A nanobody against a Thermococcus HPr domain

The chemical problem was how to cover a surface that mixes oily and polar groups. On the target, an HPr domain-containing protein from Thermococcus, helical leucines lie among asparagine and serine, bordered by a strand and by loops carrying charges.

Target sequence: MKIRKKVVVKNPEGLHARPASELVKALLGVSSEVYIVYKGMKANAKSILNILSLGVDPGAEVEVIVSGEDAEKVIEIVEGILDGEAKK

Starting nanobody: QVQLVESGGGLVQAGGSLRLSCAASGRTDSIVLMAWFRQAPGKEREFVAAVFRSGRTFYADSVKGRFTISRDNAKNTVFLQMNSLKPEDTAVYYCAALVGYPAGGYIFFEEYWGQGTQVTVSS

The two are predicted to dock like this:
């Protein structure tokens, strides 16, 4: 199963060090492949270095691509972090 | 292909300072960021600090205010100045570089890692 979704990053920290770390931690043990696409760059969301390299600031729109059996659940986890809800 | 060599590790007393260096060689023109990670025995490798080619920096909360990452663009070298060291900072410190490459209409990233340098902080 493959889900592609455009998401505006509402997290006030964008996808910098702390939200990037939260994303990688949330994806530990997830079997689905997860990519974030921004300005023609396709970053492995399970790698903090990949995410940081995108330079995603608050308000930017990214495309999230999830491929795997649990893609619907995984996309919701990613959206929550991009939206700034991961603290809960 | 990129090679990374760390140096500057050693034994230091708590409250002391060390400066780590990482020299990059090979195809360094495609490096988009360089970073430091660390791994203590029995723990997962954790992010410490990163610096982009632009000079923009990021730090883990545990080291913010004590550690400073910097780079010398002319020599493709990144440094980690570690002040106010604590026993909890004891770890092998790894340098990493992220290289961008085009594939399938996108820019993808490949990670390169150094061999690590030991930092030991005694109480």
């Amino acid at each position: 199963m493959k889900i592609r979704k455009k998401v505006v990053v509402k997290n006030p920290e964008g996808l910098h060090a702390r939200p990037a770390s939260e994303l990688v931690k949330a994806l530990l043990g997830v079997s689905s492949e997860v990519y974030i696409v921004y300005k023609g760059m396709k970053a492995n969301a399970k790698s903090i270095l990949n995410i940081l390299s995108l330079g995603v600031d608050p308000g930017a729109e990214v495309e999230v691509i999830v491929s795997g059996e649990d893609a619907e659940k995984v996309i919701e986890i990613v959206e929550g972090i991009l939206d700034g809800e991961a603290k809960k | 292909q990129v090679q990374l060599v760390e140096s500057g590790g050693g034994l230091v007393q708590a409250g002391g300072s060390l400066r780590l260096s990482c020299a990059a060689s090979g195809r360094t023109d495609s490096i988009v960021l360089m970073a430091w990670f660390r791994q203590a025995p029995g723990k997962e490798r954790e992010f410490v600090a990163a610096v982009f080619r632009s000079g923009r920096t990021f730090y883990a909360d545990s080291v913010k205010g004590r550690f400073t990452i910097s780079r010398d663009n002319a020599k493709n070298t990144v440094f980690l100045q570690m002040n106010s060291l604590k026993p909890e900072d004891t770890a092998v410190y790894y340098c990493a570089a992220l290289v961008g490459y085009p594939a399938g209409g996108y820019i993808f990233f490949e990670e390169y890692w150094g061999q690590g340098t030991q930092v030991t902080v005694s109480s």

All structures were predicted, and every outcome was computed from them rather than measured. Numbering runs sequentially along each chain, without an antibody scheme. Each mutant was compared with the parent sequence, meaning the best design up to that point.

1. The binder received tryptophan in place of Leu98 and glutamine in place of Ile107, both in CDR3. The predicted outcome was a steep decline in binding. Leu98 had rested on the target's Leu49, while Ile107 lay against target Met41 and made backbone hydrogen bonds with Gly40 and Lys42. The mutant could not be placed reliably on the target, so neither mutation could be singled out.

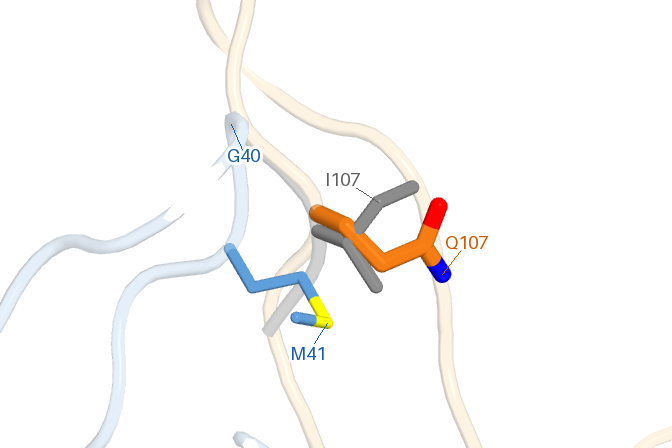
Glutamine in place of Ile107 near target Gly40 and Met41, with the old side chain gray, the new one orange and target residues blue. Only one of the repeated predictions is pictured each time, with dashes for its possible hydrogen bonds; some don't hold up in repeat predictions, and the text doesn't count them.

2. The outcome of histidine in place of Phe58 and valine in place of Phe108 was an improvement in predicted engagement. In CDR2, histidine kept a ring against the target's His16, while in CDR3 valine only grazed target Lys42, where phenylalanine had rested. Binder Phe47 gained contact with target Ala17, and binder Tyr106 with Gly40, suggesting a small resettling. Both mutations were carried forward.

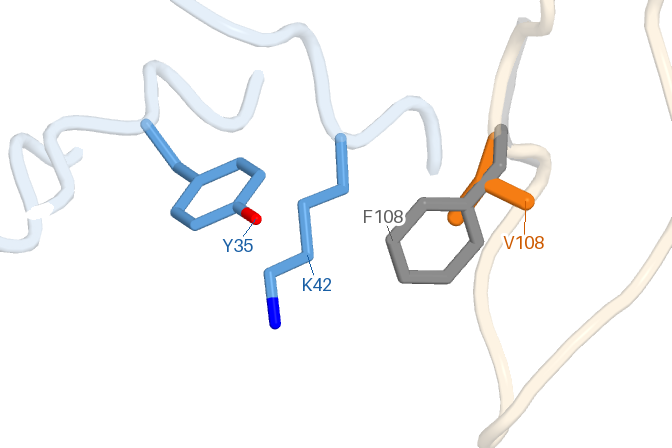
Valine in place of Phe108, with target Tyr35 and Lys42.

3. Bearing isoleucine in place of Leu33 and glycine in place of Leu98, the binder was predicted to bind more strongly. CDR1's Leu33 had touched the target's Ser53, whereas isoleucine also reached Leu49 and Leu52. Glycine largely gave up contact with Leu49, and binder Phe109 gained a backbone hydrogen bond to target Asn50. Less bulk at 98 perhaps let the helix settle closer. The pair joined the parent sequence.

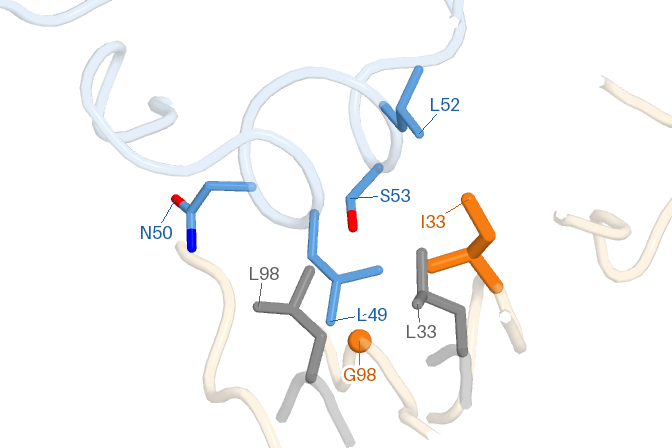
Isoleucine in place of Leu33 and glycine in place of Leu98, with target Leu49, Asn50, Leu52 and Ser53.

4. Against the parent sequence, serine in place of Phe52 with lysine in place of Glu110 likely won on predicted binding. Serine surrendered the CDR2 ring's contacts with the target's Leu52, Ser53 and Gly55, and position 110 made no lasting contact before or after. Binder His58 now reached Leu52, but the contacts offered little explanation. Both mutations were kept.

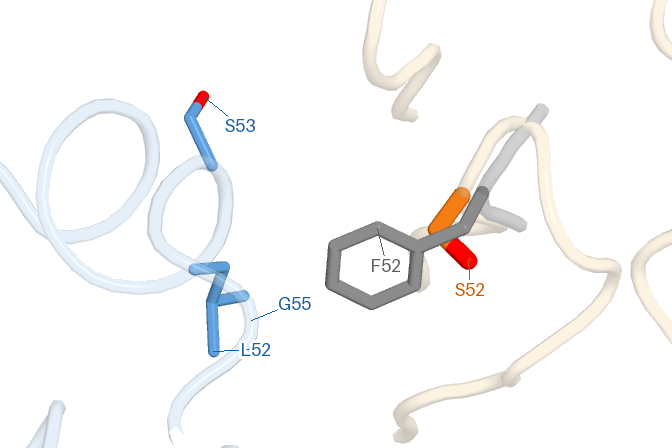
Serine in place of Phe52, with target Leu52, Ser53 and Gly55.

5. With phenylalanine in place of His58 and serine in place of Phe109, the design ended up a weaker binder in the model. The ring at 58 still met the target's His16 and Leu52. Serine kept the backbone bond to target Asn50 but lost Phe109's packing across Met41, Ala43, Asn50 and Ser53. Uncovering this patch between strand and helix seemed the likelier cost.

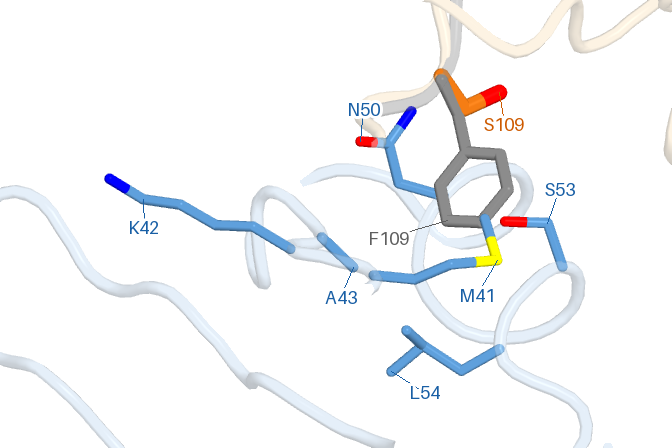
Serine in place of Phe109, with target Met41, Ala43, Asn50 and Ser53.

6. Relative to the parent sequence, aspartate in place of Gly98 and leucine in place of Phe109 hardly altered the predicted association. Leucine covered the same patch, though without the backbone bond. Aspartate added hydrogen bonds to the target's Asn50 and Ser53, while binder Glu111 lost its own to Asn50. Gains and losses may have cancelled, and the parent sequence stayed.

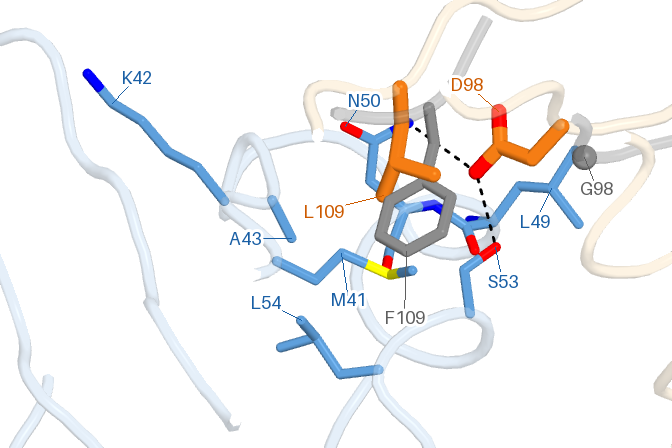
Leucine in place of Phe109 and aspartate in place of Gly98, with target Met41, Ala43, Leu49, Asn50 and Ser53.

7. The binder took phenylalanine in place of Arg56 and arginine in place of Gly98. The computed outcome was a decline. At 56, in CDR2, hydrogen bonds to the backbone of the target's Glu13 and Val56 gave way to contact with His16. Arg98 leaned on target Leu49, while binder Glu111 lost Ser47 and Leu49, and Phe109 lost its backbone bond. The long side chain at 98 may have crowded its neighbors.

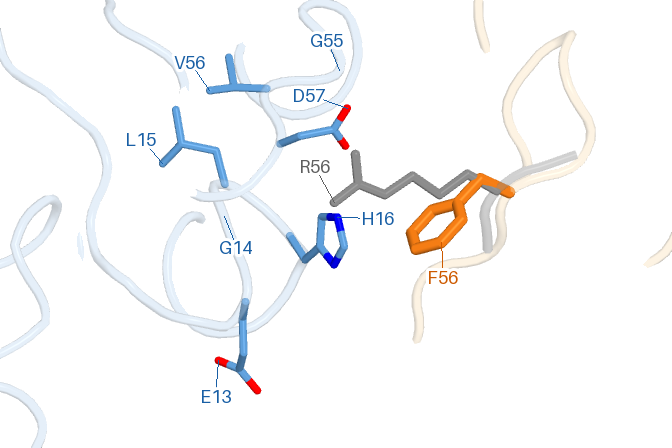
Phenylalanine in place of Arg56, with target Glu13, His16 and Val56.

8. The outcome of isoleucine in place of Ala50 and glutamine in place of Phe109 was a large predicted loss. Ile50, in CDR2, pressed on the target's Leu52, which alanine had only brushed, but binder Ile33 and His58 lost that leucine. Glutamine traded the ring's broad coverage for hydrogen bonding to target Ser53. Both crowding and lost nonpolar contact plausibly contributed.

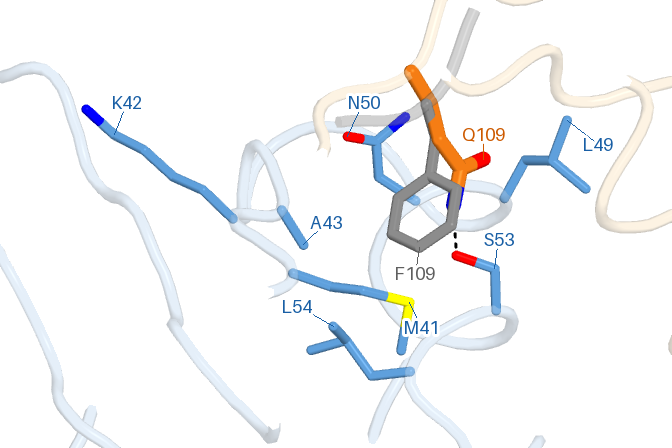
Glutamine in place of Phe109, with target Met41, Ala43, Asn50 and Ser53.

9. Bearing asparagine in place of Gly98 and leucine in place of Tyr106, the binder had about the same predicted strength. Asparagine hydrogen-bonded to the target's Ser53 and the backbone of Leu49, though binder Phe109 lost its backbone bond. Leu106, in CDR3, kept target Lys42 and exchanged Val37 for Gly40. Again, new polar contacts at 98 came with no net gain, and neither mutation was retained.

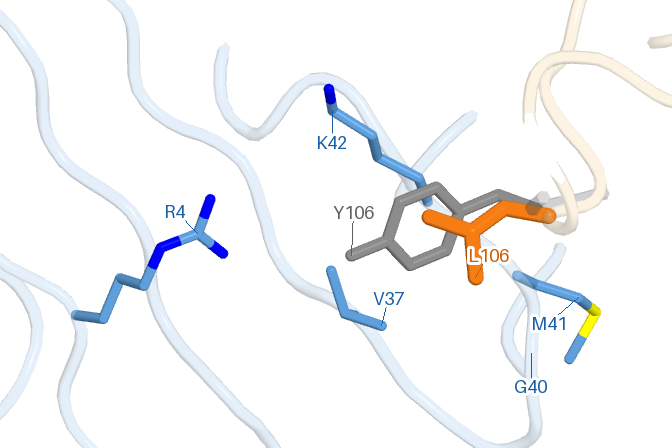
Leucine in place of Tyr106, with target Val37, Gly40 and Lys42.

10. Against the parent sequence, tryptophan in place of Ala97 with asparagine in place of Tyr106 likely lost on modelled binding. Tryptophan, like alanine, scarcely reached the target's Leu49. Asn106 touched target Gly40 and Lys42, and Phe109's backbone bond disappeared, much as in the preceding mutant. That left bulk at 97 or polarity at 106 as possible causes.

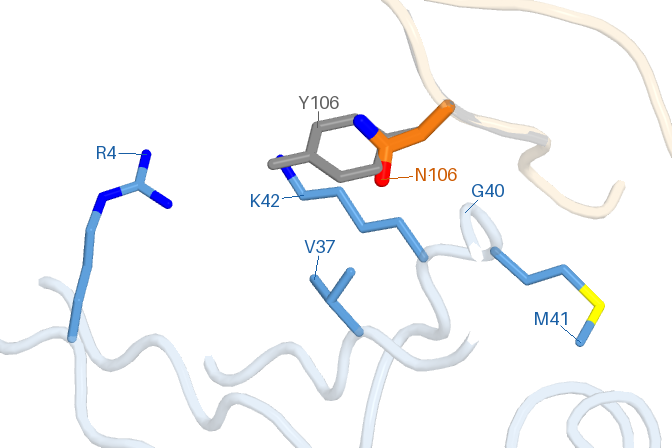
Asparagine in place of Tyr106, with target Val37, Gly40 and Lys42.

11. With tryptophan in place of Ile33 and isoleucine in place of His58, the design ended up a much weaker binder by prediction. Tryptophan hydrogen-bonded to the backbone of the target's Leu52 but abandoned Leu49. Ile58 kept target His16 and Leu52 and added Ala17, while binder Phe109 lost its backbone bond. The indole was possibly too large beside the helix, although the mutations were not separated.

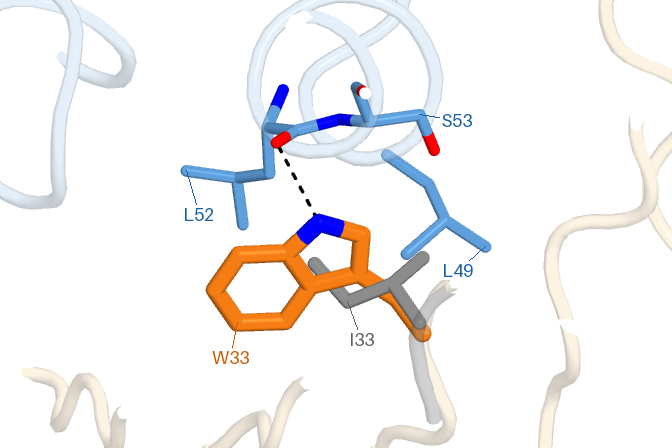
Tryptophan in place of Ile33, with target Leu49, Leu52 and Ser53.

12. Relative to the parent sequence, proline in place of Ile107 and serine in place of Phe109 greatly weakened the predicted association. Position 107 lost its backbone bonds to the target's Gly40 and Lys42, and proline has no amide hydrogen to donate. CDR3 apparently slipped along the strand: Pro107 occupied Phe109's former patch, binder Gly105 paired with Lys42, and Ser109 made no lasting contact.

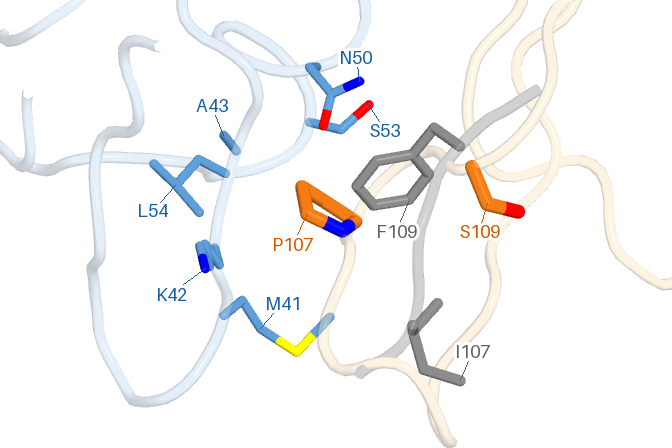
Proline in place of Ile107 and serine in place of Phe109, with the old binder laid onto the new pose near target Met41, Lys42, Ala43 and Asn50.

13. The binder received leucine in place of Arg56 and methionine in place of Phe109. The expected outcome was a decline in binding. Leucine lost arginine's hydrogen bonds and found no steady partner. Methionine lay against the target's Leu49 and Asn50, leaving Met41, Ala43 and Ser53. Nonpolar character alone, it seemed, did not ensure that the patch was filled.

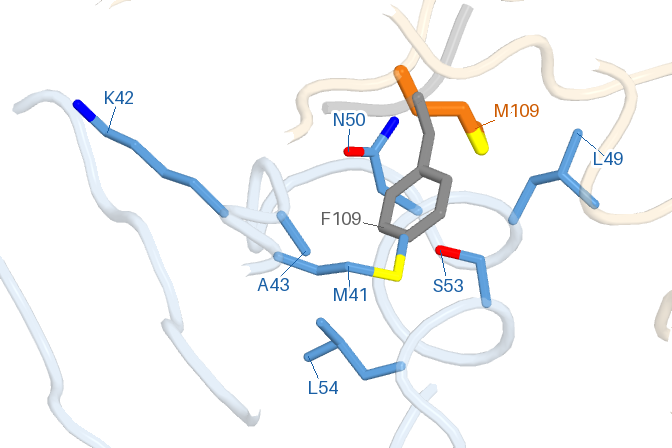
Methionine in place of Phe109, with target Met41, Ala43, Leu49 and Asn50.

14. The outcome of serine in place of Arg56 and alanine in place of Phe109 was a loss of predicted engagement. Serine made no lasting contact, and alanine kept only the backbone bond to the target's Asn50. As with mutant 5, that bond apparently could not make up for a missing side chain.

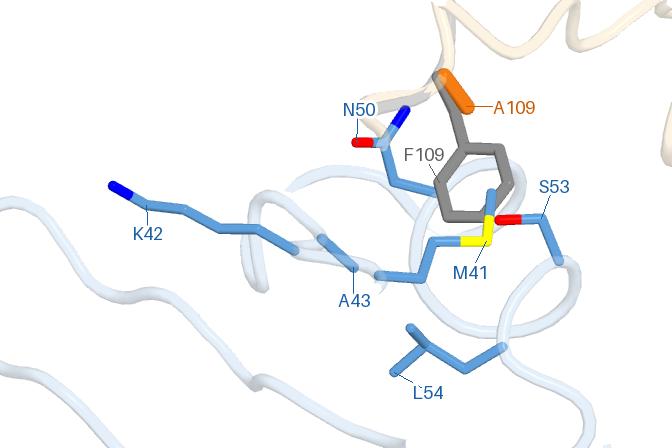
Alanine in place of Phe109, with target Met41, Ala43, Asn50 and Ser53.

15. Bearing glycine in place of Ser54 and glutamate in place of Val108, the binder had essentially unchanged predicted strength. Position 54, in CDR2, made no steady contact either way. Glutamate formed a salt bridge with the target's Lys42, which valine had only grazed. The cost of stripping water from both charges may have offset their attraction, and the parent sequence stayed.

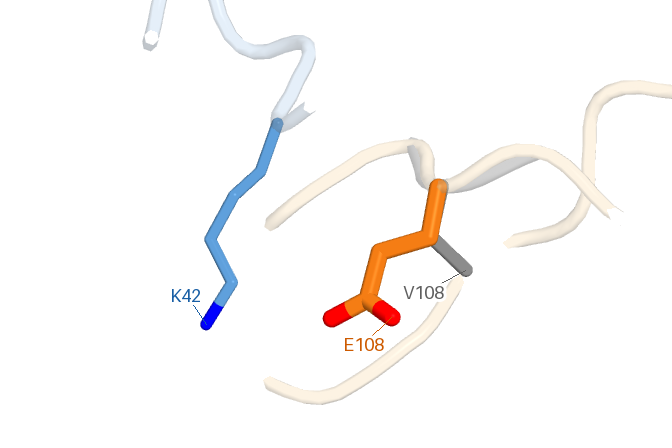
Glutamate in place of Val108, with target Lys42.

16. Against the parent sequence, lysine in place of Arg56 with alanine in place of Glu111 likely tied on computed binding. Lysine merely skimmed the target loops that arginine had bonded. Alanine gave up the CDR3 glutamate's hydrogen bonds to target Ser47 and Asn50 and most of its contact with Leu49. These polar links therefore looked dispensable, though the mutations were not adopted.

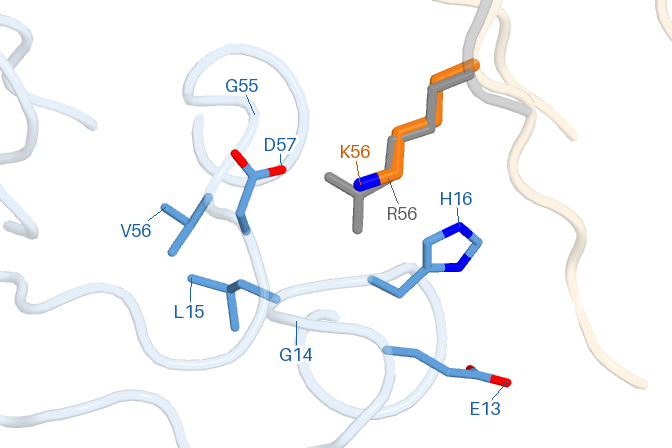
Lysine in place of Arg56, with target Glu13, His16, Val56 and Asp57.

17. With phenylalanine in place of Arg56 and isoleucine in place of Glu111, the design ended up binding much like the parent sequence in the model. Phe56 found no steady partner. Ile111 lost the hydrogen bonds but kept the target's Leu49, now also touched by binder Ala35 and Phe37, while Phe109 lost packing against target Ala43 and Asn50. The tolerance of Phe56 here suggested that Arg98 was the problem in mutant 7.

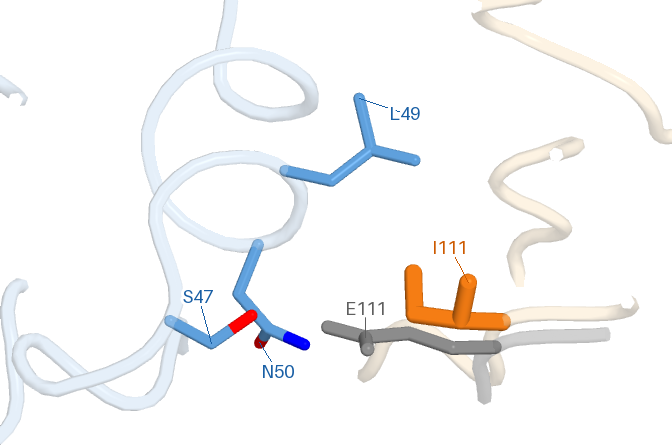
Isoleucine in place of Glu111, with target Ser47, Leu49 and Asn50.

The best design was mutant 4, carrying Ile33, Ser52, His58, Gly98, Val108 and Lys110. Its interface was modelled with confidence, and its predicted binding far exceeded that of the starting nanobody.

Final sequence: QVQLVESGGGLVQAGGSLRLSCAASGRTDSIVIMAWFRQAPGKEREFVAAVSRSGRTHYADSVKGRFTISRDNAKNTVFLQMNSLKPEDTAVYYCAAGVGYPAGGYIVFKEYWGQGTQVTVSS

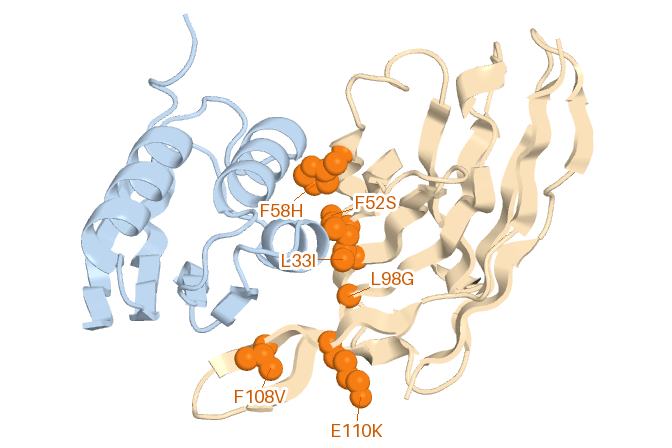
The final complex, with the target pale blue, the binder pale orange and side chains that differ from the start as orange spheres.

The predictions favored nonpolar cover for the target's Ile48, Leu49 and Leu52, supplied by binder Phe37, Phe47 and Ile33, with His58 against target His16 and Leu52. They favored CDR3 backbone pairing between Ile107 and the target strand at Gly40 and Lys42. Above all, they favored a side chain at 109 that spanned target Met41, Ala43, Asn50 and Ser53: phenylalanine, or possibly leucine. Positions 52 and 98 did well with small residues, while hydrogen bonds from 56 and 111 appeared optional, and a salt bridge from 108 brought no evident gain.

Because mutations came in pairs, the warnings remained inferences. The predictions disfavored small or polar residues and methionine at 109, proline or glutamine at 107, and added bulk facing the helix at 33, 50, 97 or 98.